# Reading a Binder Interface on an NYN Domain, One Mutation at a Time

A tyrosine on a target helix is the most distinctive feature of this site. It offers an aromatic ring to pack against and a hydroxyl group that can hydrogen-bond. Beside it runs a nonpolar patch, and beyond that lie strands carrying several lysines and an arginine. The target is an NYN domain-containing protein from bacteria, and the binder is a small protein built from two helices and a connecting loop. Every complex here is a computed model and every binding outcome a prediction from it, not a measurement.

Target sequence: MAAKKRLDNRIFAFIDSQNLNLGVKAQSWKLDWRKFRQYLHNKYNVEKAYLFIGHVSGNESLYTFLQESDFILVFKPTLEFQRNGKIKIKGNVDAELVLHTMIEKDNYDKAIIVSGDGDFHCLIEYLISQNKLCKVMVPTIHYSGLLRKFNKNNLILRIDLLRKSLEYKKKTGIRVRSKP

Starting binder sequence: QKEIIYEIRQQLRYLRKMLAAARELWRKNKDDNEYFQEMMAALMAQLKESIKEVEEELEEAEKEQQQ

Computed backbone of the complex, before any changes:
């Protein structure tokens, strides 16, 4: 009999914003978040894009822009410790993304995980075992060795290879000149 | 000092809520495959370690307040 219409193409993206930002920043460019959201829609038909981001007071216009760009923001509490100079944030590694991916599991057919952090390898293996992984998107070639095994099945996409289409570019060079 | 202790306590409350959510997820899916079991074990270990680190920061912040 004729194949049923495929209704299993509901795709959600779960995005580790800091890993992605730091990755492209290391290559001296900035991601255009609106272009990235459009890429997810056009290439993968992503229905919901969850962006896991730290809440920093004073960044409200950024958060508004991200929401208007069709991201669902999941705020992580940030606590910065300054013991011996600048120390990285403690107490919140990758758990929020893993938990949300699992909480939403029955609402998507496949997930896209956007991070090169090896701490997500267990989540990725589980999603593969459930036939629920669409793609792992990593910022650059310098992603965790724990994720390298997924490249064999064409499951890894390097975002830096899309730089020409995803790079933020100031259009006229007119920016607020008083901002340092 | 009080603002720092308050923030550390809020972070600790948040982490404990996440640990409780992870435990509930595990209980509801206790018969899931070995990949699920490994994922949940890793998640629980990360949350417990983070909680321990934040508890140590709280203890040190409380000691500094006493000086």

The distinctive tyrosine is the target's Tyr126. In the starting model, the binder's loop residues Asp32 and Asn33 reach it, as do Tyr35, Phe36 and Met39 on helix 2. Further along helix 2, Leu43 and Leu47 meet the nonpolar patch around the target's Ala95, Val98 and Leu99. Helix 1 contributes Met18 to that patch and sends Ile8, Gln11 and Tyr14 toward the strands. Each mutant below is compared with the incumbent, the best design so far.

## 1. p.Leu25Arg/p.Asp32Gly

Here's what p.Leu25Arg/p.Asp32Gly does to this binder: it is predicted to lower affinity by a large margin, so the starting design remains the incumbent. Leu25, on helix 1, packs against the target's Met102. Arg25 still does, and adds a hydrogen bond to that residue's backbone. In the loop, Asp32 packs against and hydrogen-bonds to Tyr126, while Gly32 has no steady contact with the target. Losing the only side chain at position 32 may be costly, but the pair doesn't show how much each mutation contributes.

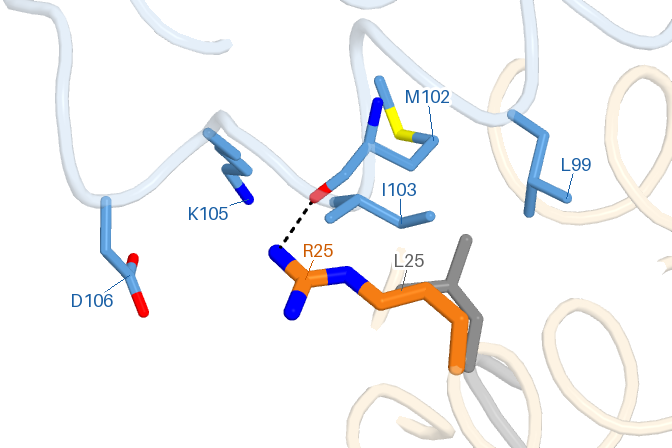
Close-up of p.Leu25Arg beside the target's Leu99, Met102, Ile103, Lys105 and Asp106, with the old side chain gray, the new one orange and the target's residues blue. In every panel, a dashed line is a polar contact in that particular model; the text counts only contacts that most of the models share.

## 2. p.Ala22Ser/p.Leu43Lys

p.Ala22Ser/p.Leu43Lys in the binder, when compared with the incumbent, produces much looser predicted binding, and the incumbent stays. Position 22, on helix 1, only grazes the target's Leu99 before and after. Leu43, on helix 2, packs against Ala95, Val98 and Leu99; Lys43 keeps the first two and loses Leu99. A likely reason is that a charged side chain suits this nonpolar patch poorly, though the serine was not tested separately.

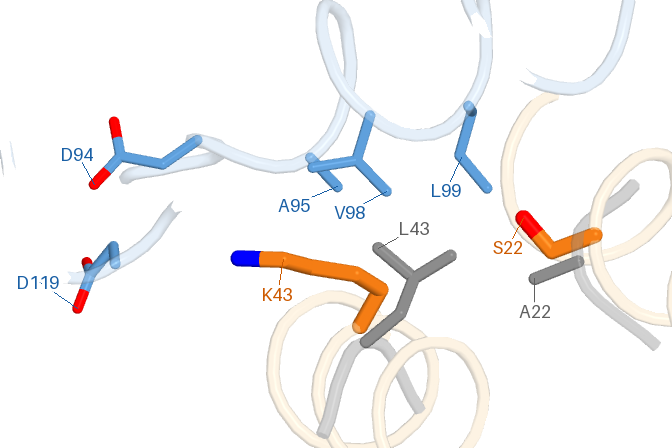
Close-up of p.Leu43Lys and p.Ala22Ser near the target's Asp94, Ala95, Val98, Leu99 and Asp119.

## 3. p.Met18Gln/p.Glu57Leu

Variant p.Met18Gln/p.Glu57Leu on the binder: predicted affinity is about matched to the incumbent, which is kept. On helix 1, Met18 packs against the target's Ala95, Glu96 and Leu99. Gln18 holds on to Leu99 and gains a hydrogen bond to Glu96, but no longer packs on Ala95. On helix 2, Glu57 packs against Phe81 and forms a salt bridge with Arg83; Leu57 keeps only the packing. The new polar contact may offset some of what is lost.

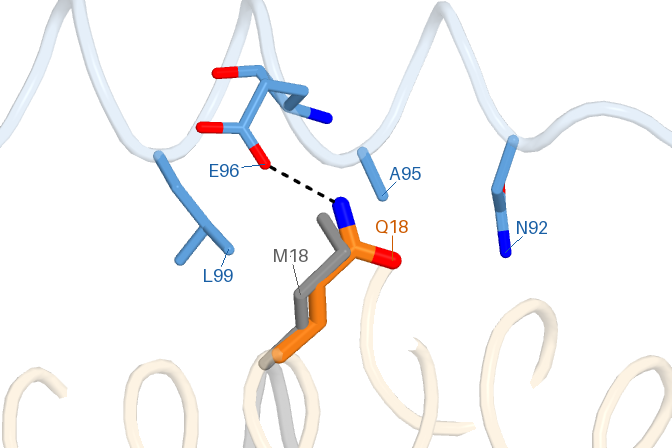
Close-up of p.Met18Gln near the target's Asn92, Ala95, Glu96 and Leu99.

## 4. p.Leu43Asp/p.Glu60Tyr

The p.Leu43Asp/p.Glu60Tyr variant's affinity probably sinks below that of the incumbent, which carries on unchanged. Both positions are on helix 2. Asp43 still packs on the target's Ala95 and Val98 but, like Lys43 earlier, loses Leu99. At position 60, a salt bridge with Arg83 gives way to tyrosine packing against the same residue. Elsewhere, the binder's Gln11 and Gln46 gain hydrogen bonds to the target's backbone, yet the prediction still falls. Placing a negative charge against nonpolar neighbors is a plausible cause, with a possible share from the lost salt bridge.

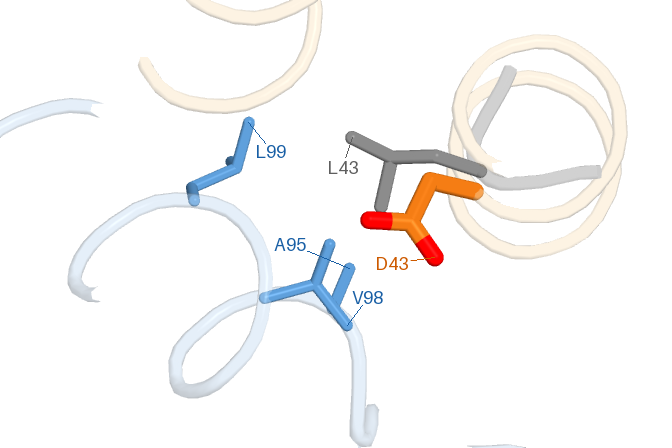
Close-up of p.Leu43Asp near the target's Ala95, Val98 and Leu99.

## 5. p.Met39Leu

When p.Met39Leu is modeled, the complex with the target is predicted to be stabilized, and this mutant becomes the new incumbent. Position 39 is on helix 2, facing the target's Val98, Met102, Cys122, Leu123 and Tyr126. Methionine packs against all five, and so does leucine. Both side chains are nonpolar, which suits these surroundings, but the contacts don't explain why leucine comes out ahead. As the only mutation here, it does earn the credit for the predicted gain.

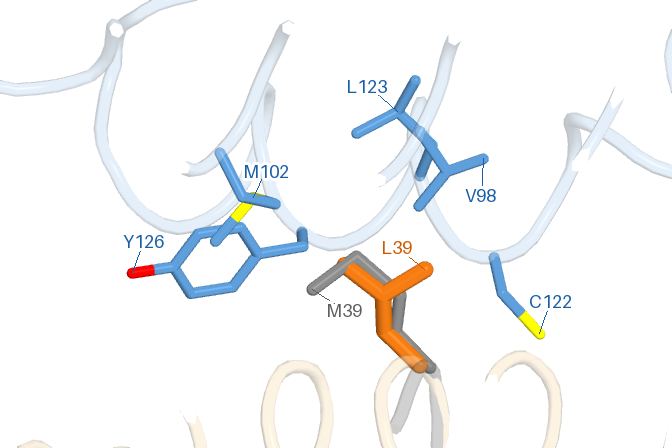
Close-up of p.Met39Leu among the target's Val98, Met102, Cys122, Leu123 and Tyr126.

## 6. p.Glu7Ser

After p.Glu7Ser, the predicted affinity for the target is about the same, and the incumbent holds its place. Glu7 lies near the start of helix 1, where it packs against the target's Leu79. The shorter Ser7 makes only slight contact there. A single contact at the edge of the interface probably contributes little, which would fit the flat result.

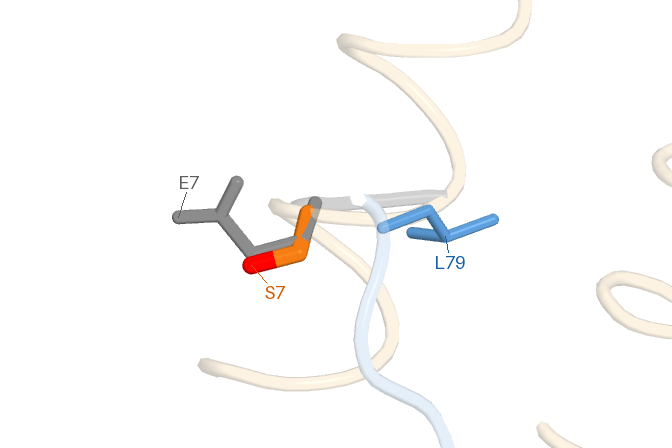
Close-up of p.Glu7Ser near the target's Leu79.

## 7. p.Ala42Arg/p.Ser50Glu

Here's what p.Ala42Arg/p.Ser50Glu does to this binder: it is predicted to raise affinity, and the double mutant becomes the incumbent. Both positions are on helix 2. Ala42 has no steady contact, whereas Arg42 packs against the target's Cys122. Ser50 hydrogen-bonds to Asn92; Glu50 instead forms a salt bridge with Lys76. The binder's Tyr14 also comes to pack on Lys76, while Gln46 loses its packing on Asn92. Pairing a negative side chain with a lysine is a sensible explanation, but Arg42 may matter too, and nothing here separates them.

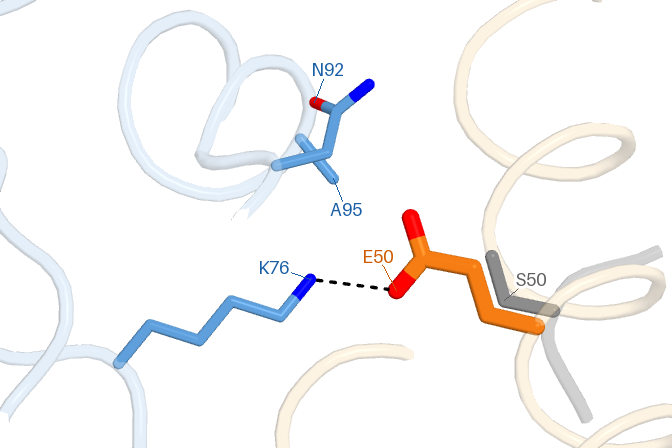
Close-up of p.Ser50Glu near the target's Lys76, Asn92 and Ala95.

## 8. p.Gln11Tyr/p.Asn29Glu

p.Gln11Tyr/p.Asn29Glu in the binder, when compared with the incumbent, produces looser predicted binding, so neither mutation is carried forward. Both are on helix 1. Gln11 packs on the target's Leu79 and hydrogen-bonds to the backbone of Pro77. Tyr11 gives up that bond but packs more widely, on Pro77, Thr78, Leu79 and Lys90. Glu29 gains a salt bridge with Lys105 where Asn29 had no steady contact. Meanwhile, the binder's Tyr14 loses its packing on Lys76 and Glu96, and the hydrogen bond to Tyr126 passes from Asp32 to Asp31. The larger side chain at position 11 may disturb its neighbors, outweighing the new contacts.

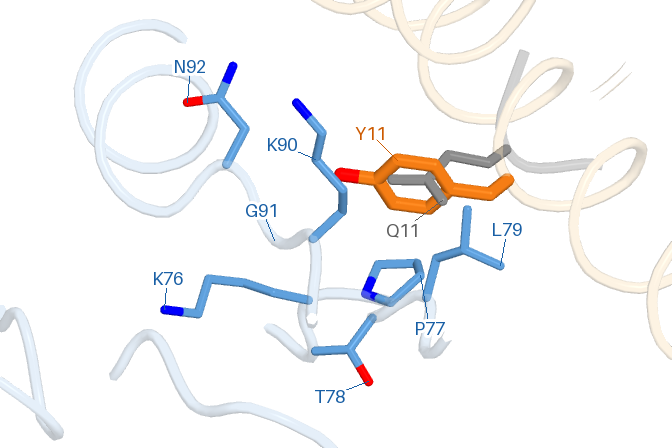
Close-up of p.Gln11Tyr near the target's Lys76, Pro77, Thr78, Leu79, Lys90, Gly91 and Asn92.

## 9. p.Glu7Arg

Variant p.Glu7Arg on the binder: predicted affinity is about matched to the incumbent, which stays as it is. In the current model, Glu7 on helix 1 only grazes the target's Leu79, and Arg7 does the same. Reversing the charge changes little, probably because the side chain has no strong partner in either form.

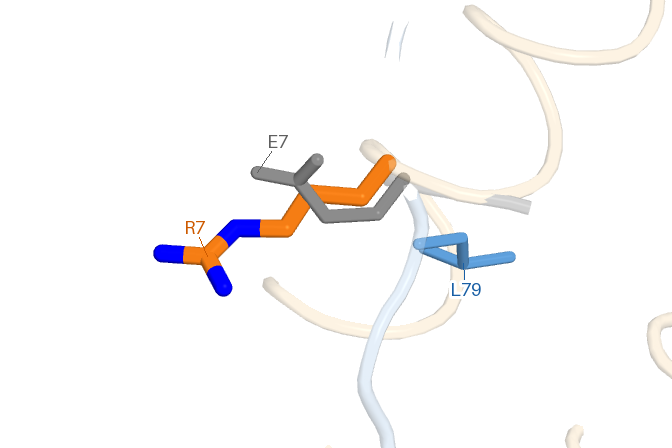
Close-up of p.Glu7Arg near the target's Leu79.

## 10. p.Gln46Lys

The p.Gln46Lys variant's affinity probably stays about level with the incumbent, and the glutamine is retained. Gln46, on helix 2, lightly touches the target's Asn92, Asp94 and Ala95. Lys46 touches the same three and adds an equally light contact with Asp119. Lysine might be expected to attract these aspartates, but the model shows no salt bridge, which is consistent with the lack of change.

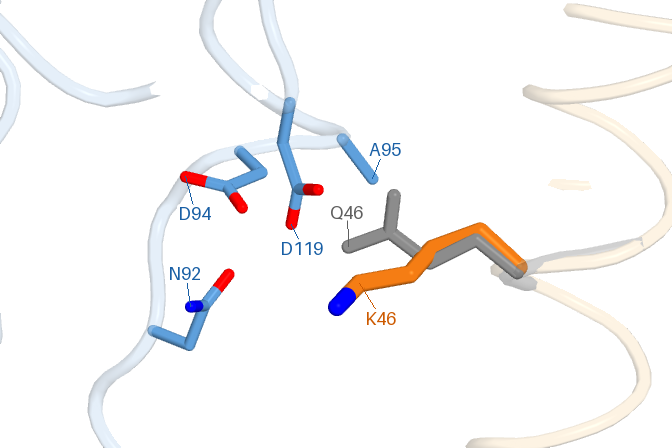
Close-up of p.Gln46Lys near the target's Asn92, Asp94, Ala95 and Asp119.

## 11. p.Ile8Val/p.Asp32Leu

When p.Ile8Val/p.Asp32Leu is modeled, the complex with the target is predicted to be strongly destabilized, and the incumbent remains. Ile8, on helix 1, packs against the target's Leu79; the slightly smaller Val8 has no steady contact. In the loop, Leu32 loses both the packing and the hydrogen bond that Asp32 makes with Tyr126. Two salt bridges from helix 2 also vanish: Glu57 with Lys88, and Glu60 with Arg83. Leucine cannot replace aspartate's polar contact, a likely part of the problem, although the valine may share the blame.

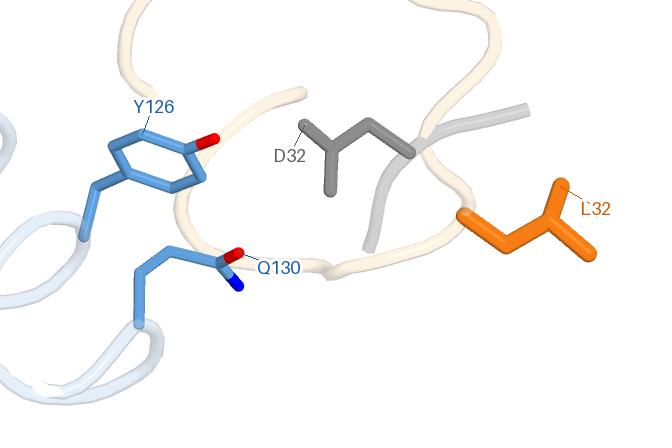
Close-up of p.Asp32Leu near the target's Tyr126 and Gln130.

## 12. p.Gln11Met/p.Tyr14Thr

After p.Gln11Met/p.Tyr14Thr, the predicted affinity for the target is about the same, and the incumbent is kept. On helix 1, Met11 trades a hydrogen bond to Pro77's backbone for packing on Pro77 and Lys90, while keeping Leu79. Tyr14 packs on the target's Lys76, Pro77 and Glu96 and hydrogen-bonds to Glu96; Thr14 keeps only Pro77. The salt bridges from Glu50 to Lys76 and from Glu60 to Arg83 are missing too. Extra nonpolar packing from Met11 may compensate in part, but the contacts alone would suggest a poorer result.

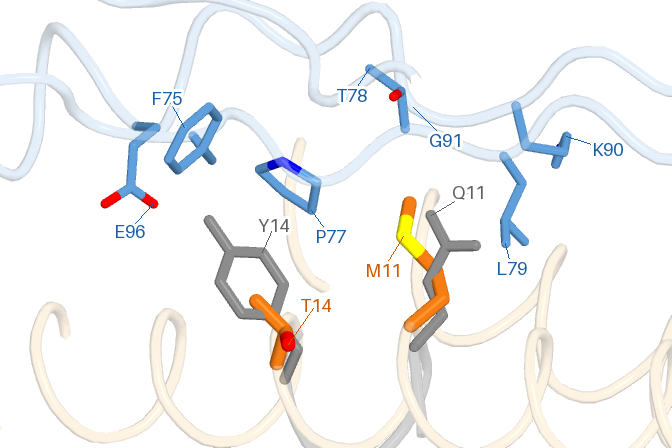
Close-up of p.Gln11Met and p.Tyr14Thr near the target's Phe75, Pro77, Thr78, Leu79, Lys90, Gly91 and Glu96.

## 13. p.Met18Phe/p.Ala21Val

Here's what p.Met18Phe/p.Ala21Val does to this binder: it is predicted to lower affinity, leaving the incumbent in place. On helix 1, Phe18 keeps Met18's packing on the target's Glu96 and Leu99 but loses Ala95. Val21 packs on Leu99 and Ile103, where Ala21 merely grazes Leu99. The contacts don't settle the matter, since Gln18 also lost Ala95 in a mutant that held level. Added bulk on this face of the helix may fit poorly.

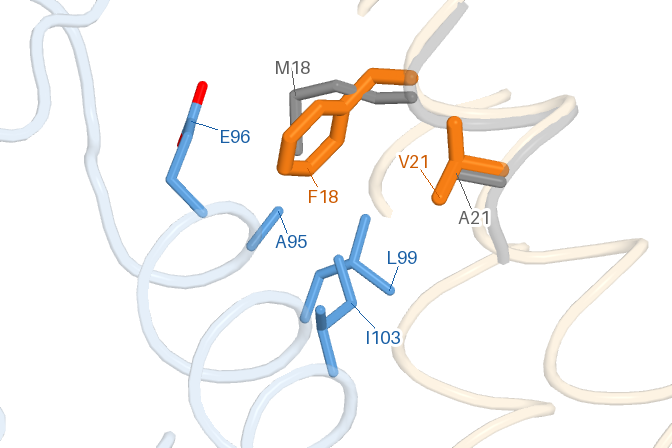
Close-up of p.Met18Phe and p.Ala21Val near the target's Ala95, Glu96, Leu99 and Ile103.

## 14. p.Phe36Leu/p.Leu43Tyr

p.Phe36Leu/p.Leu43Tyr in the binder, when compared with the incumbent, produces much looser predicted binding, and both mutations are dropped. On helix 2, Leu36 still packs on the target's Met102 and Tyr126, though without an aromatic ring. Tyr43 keeps Ala95 and Val98 but loses Leu99, and the binder's Leu39 lets go of Met102. New polar contacts from Asp32 to Lys105 and Gln130 don't rescue the prediction. The larger, more polar tyrosine may suit the patch less well than leucine, but the loss of phenylalanine could matter as much.

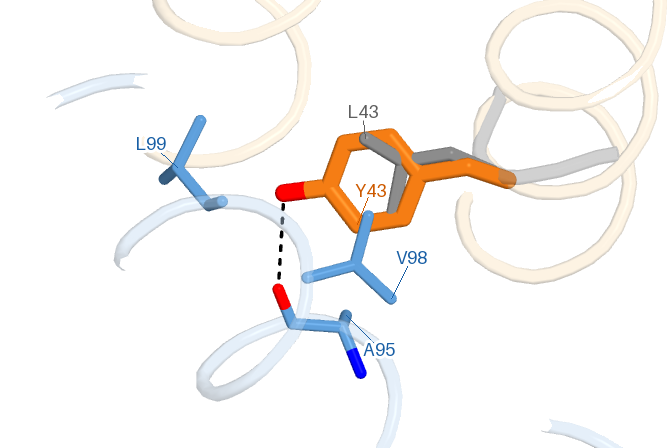
Close-up of p.Leu43Tyr near the target's Ala95, Val98 and Leu99.

## 15. p.Tyr14Met/p.Ala22Phe

Variant p.Tyr14Met/p.Ala22Phe on the binder: predicted affinity is greatly decreased relative to the incumbent, which stands. On helix 1, Met14 keeps Pro77 but loses Tyr14's contacts with the target's Lys76 and Glu96. Phe22 packs on Ala95, Val98 and Leu99, where Ala22 only grazes Leu99. Around them, Gln11 loses its bond to Pro77's backbone, Met18 loses Leu99 and Leu39 loses Met102. The much larger Phe22 may be displacing neighbors, though the pair leaves this unproven.

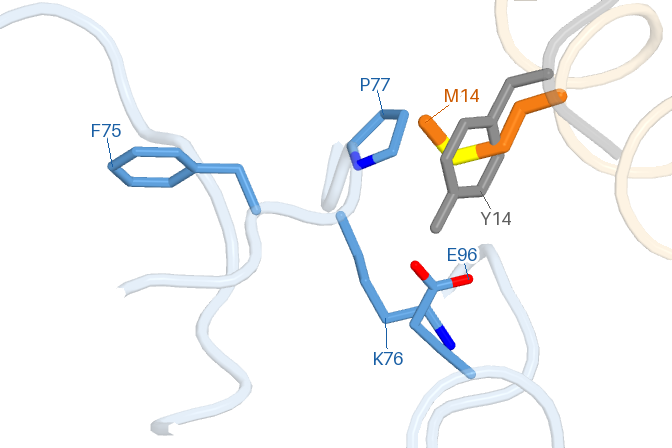
Close-up of p.Tyr14Met near the target's Phe75, Lys76, Pro77 and Glu96.

## 16. p.Leu25Tyr

The p.Leu25Tyr variant's affinity probably stays about level with the incumbent, so leucine is retained. On helix 1, Tyr25 still packs on the target's Met102, hydrogen-bonds to its backbone and adds packing on Ile103. The binder's Asp32 gains a salt bridge with Lys105, but Glu53 loses one with Lys90 and Glu60 loses one with Arg83. These gains and losses may roughly cancel.

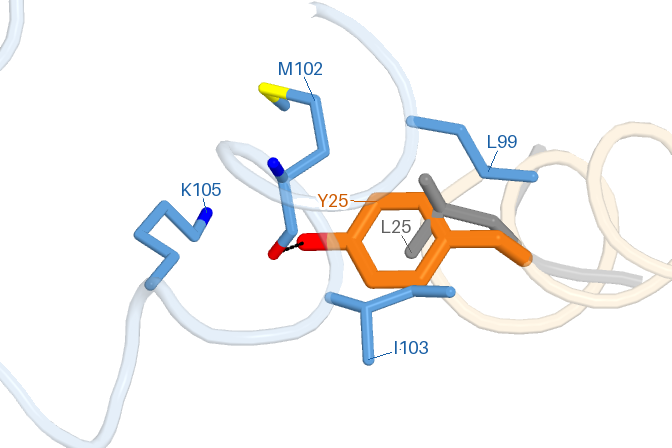
Close-up of p.Leu25Tyr near the target's Leu99, Met102, Ile103 and Lys105.

## The final design

The overall best is the incumbent set by p.Ala42Arg/p.Ser50Glu, which also carries p.Met39Leu. It is predicted to bind better than the starting design; whether it binds in reality is unknown.

Final binder sequence: QKEIIYEIRQQLRYLRKMLAAARELWRKNKDDNEYFQELMARLMAQLKEEIKEVEEELEEAEKEQQQ

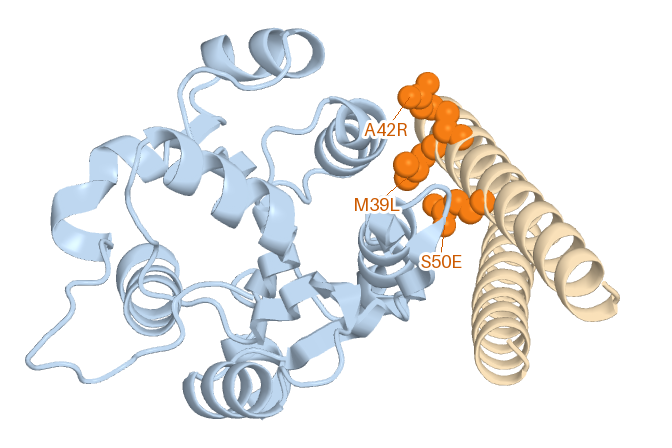
The whole final complex, with the target pale blue, the binder pale orange and the side chains that differ from the start shown as orange spheres.

## What this target wants from a binder

The predictions favor a nonpolar core on helix 2. Position 39 is the clearest case: leucine alone improves on methionine among Val98, Met102, Cys122, Leu123 and Tyr126. Leucine also looks best at position 43, against Ala95, Val98 and Leu99. Lysine, aspartate and tyrosine there all lose Leu99 and all belong to weaker predicted mutants, though each came with a second mutation. Phe36 is worth keeping on similar, equally provisional grounds.

Near Tyr126, the loop seems to want a side chain that can both pack and hydrogen-bond. Asp32 does so, and both mutants that replace it, with glycine or leucine, fall sharply, again alongside other changes. Toward the strands, acidic side chains suit the target's lysines and arginine. Glu50 is the example to follow, although its predicted benefit is shared with Arg42. Not every such salt bridge is essential, since some disappear in mutants that hold level.

Helix 1 is more forgiving in places. Position 7 accepts serine or arginine, and position 25 accepts tyrosine, while arginine at 25 appears only in a much weaker pair. Positions 11 and 14 tolerate methionine and threonine together, and position 18 tolerates glutamine alongside p.Glu57Leu. On helix 2, position 46 accepts lysine.

The main things to avoid are charge against the Ala95, Val98 and Leu99 patch and the loss of Asp32's contacts with Tyr126. Extra bulk on helix 1 also deserves caution: Tyr11, Phe18 and Phe22 each appear in a weaker predicted mutant, even where they add contacts. A longer contact list, on this evidence, does not guarantee a better predicted binder.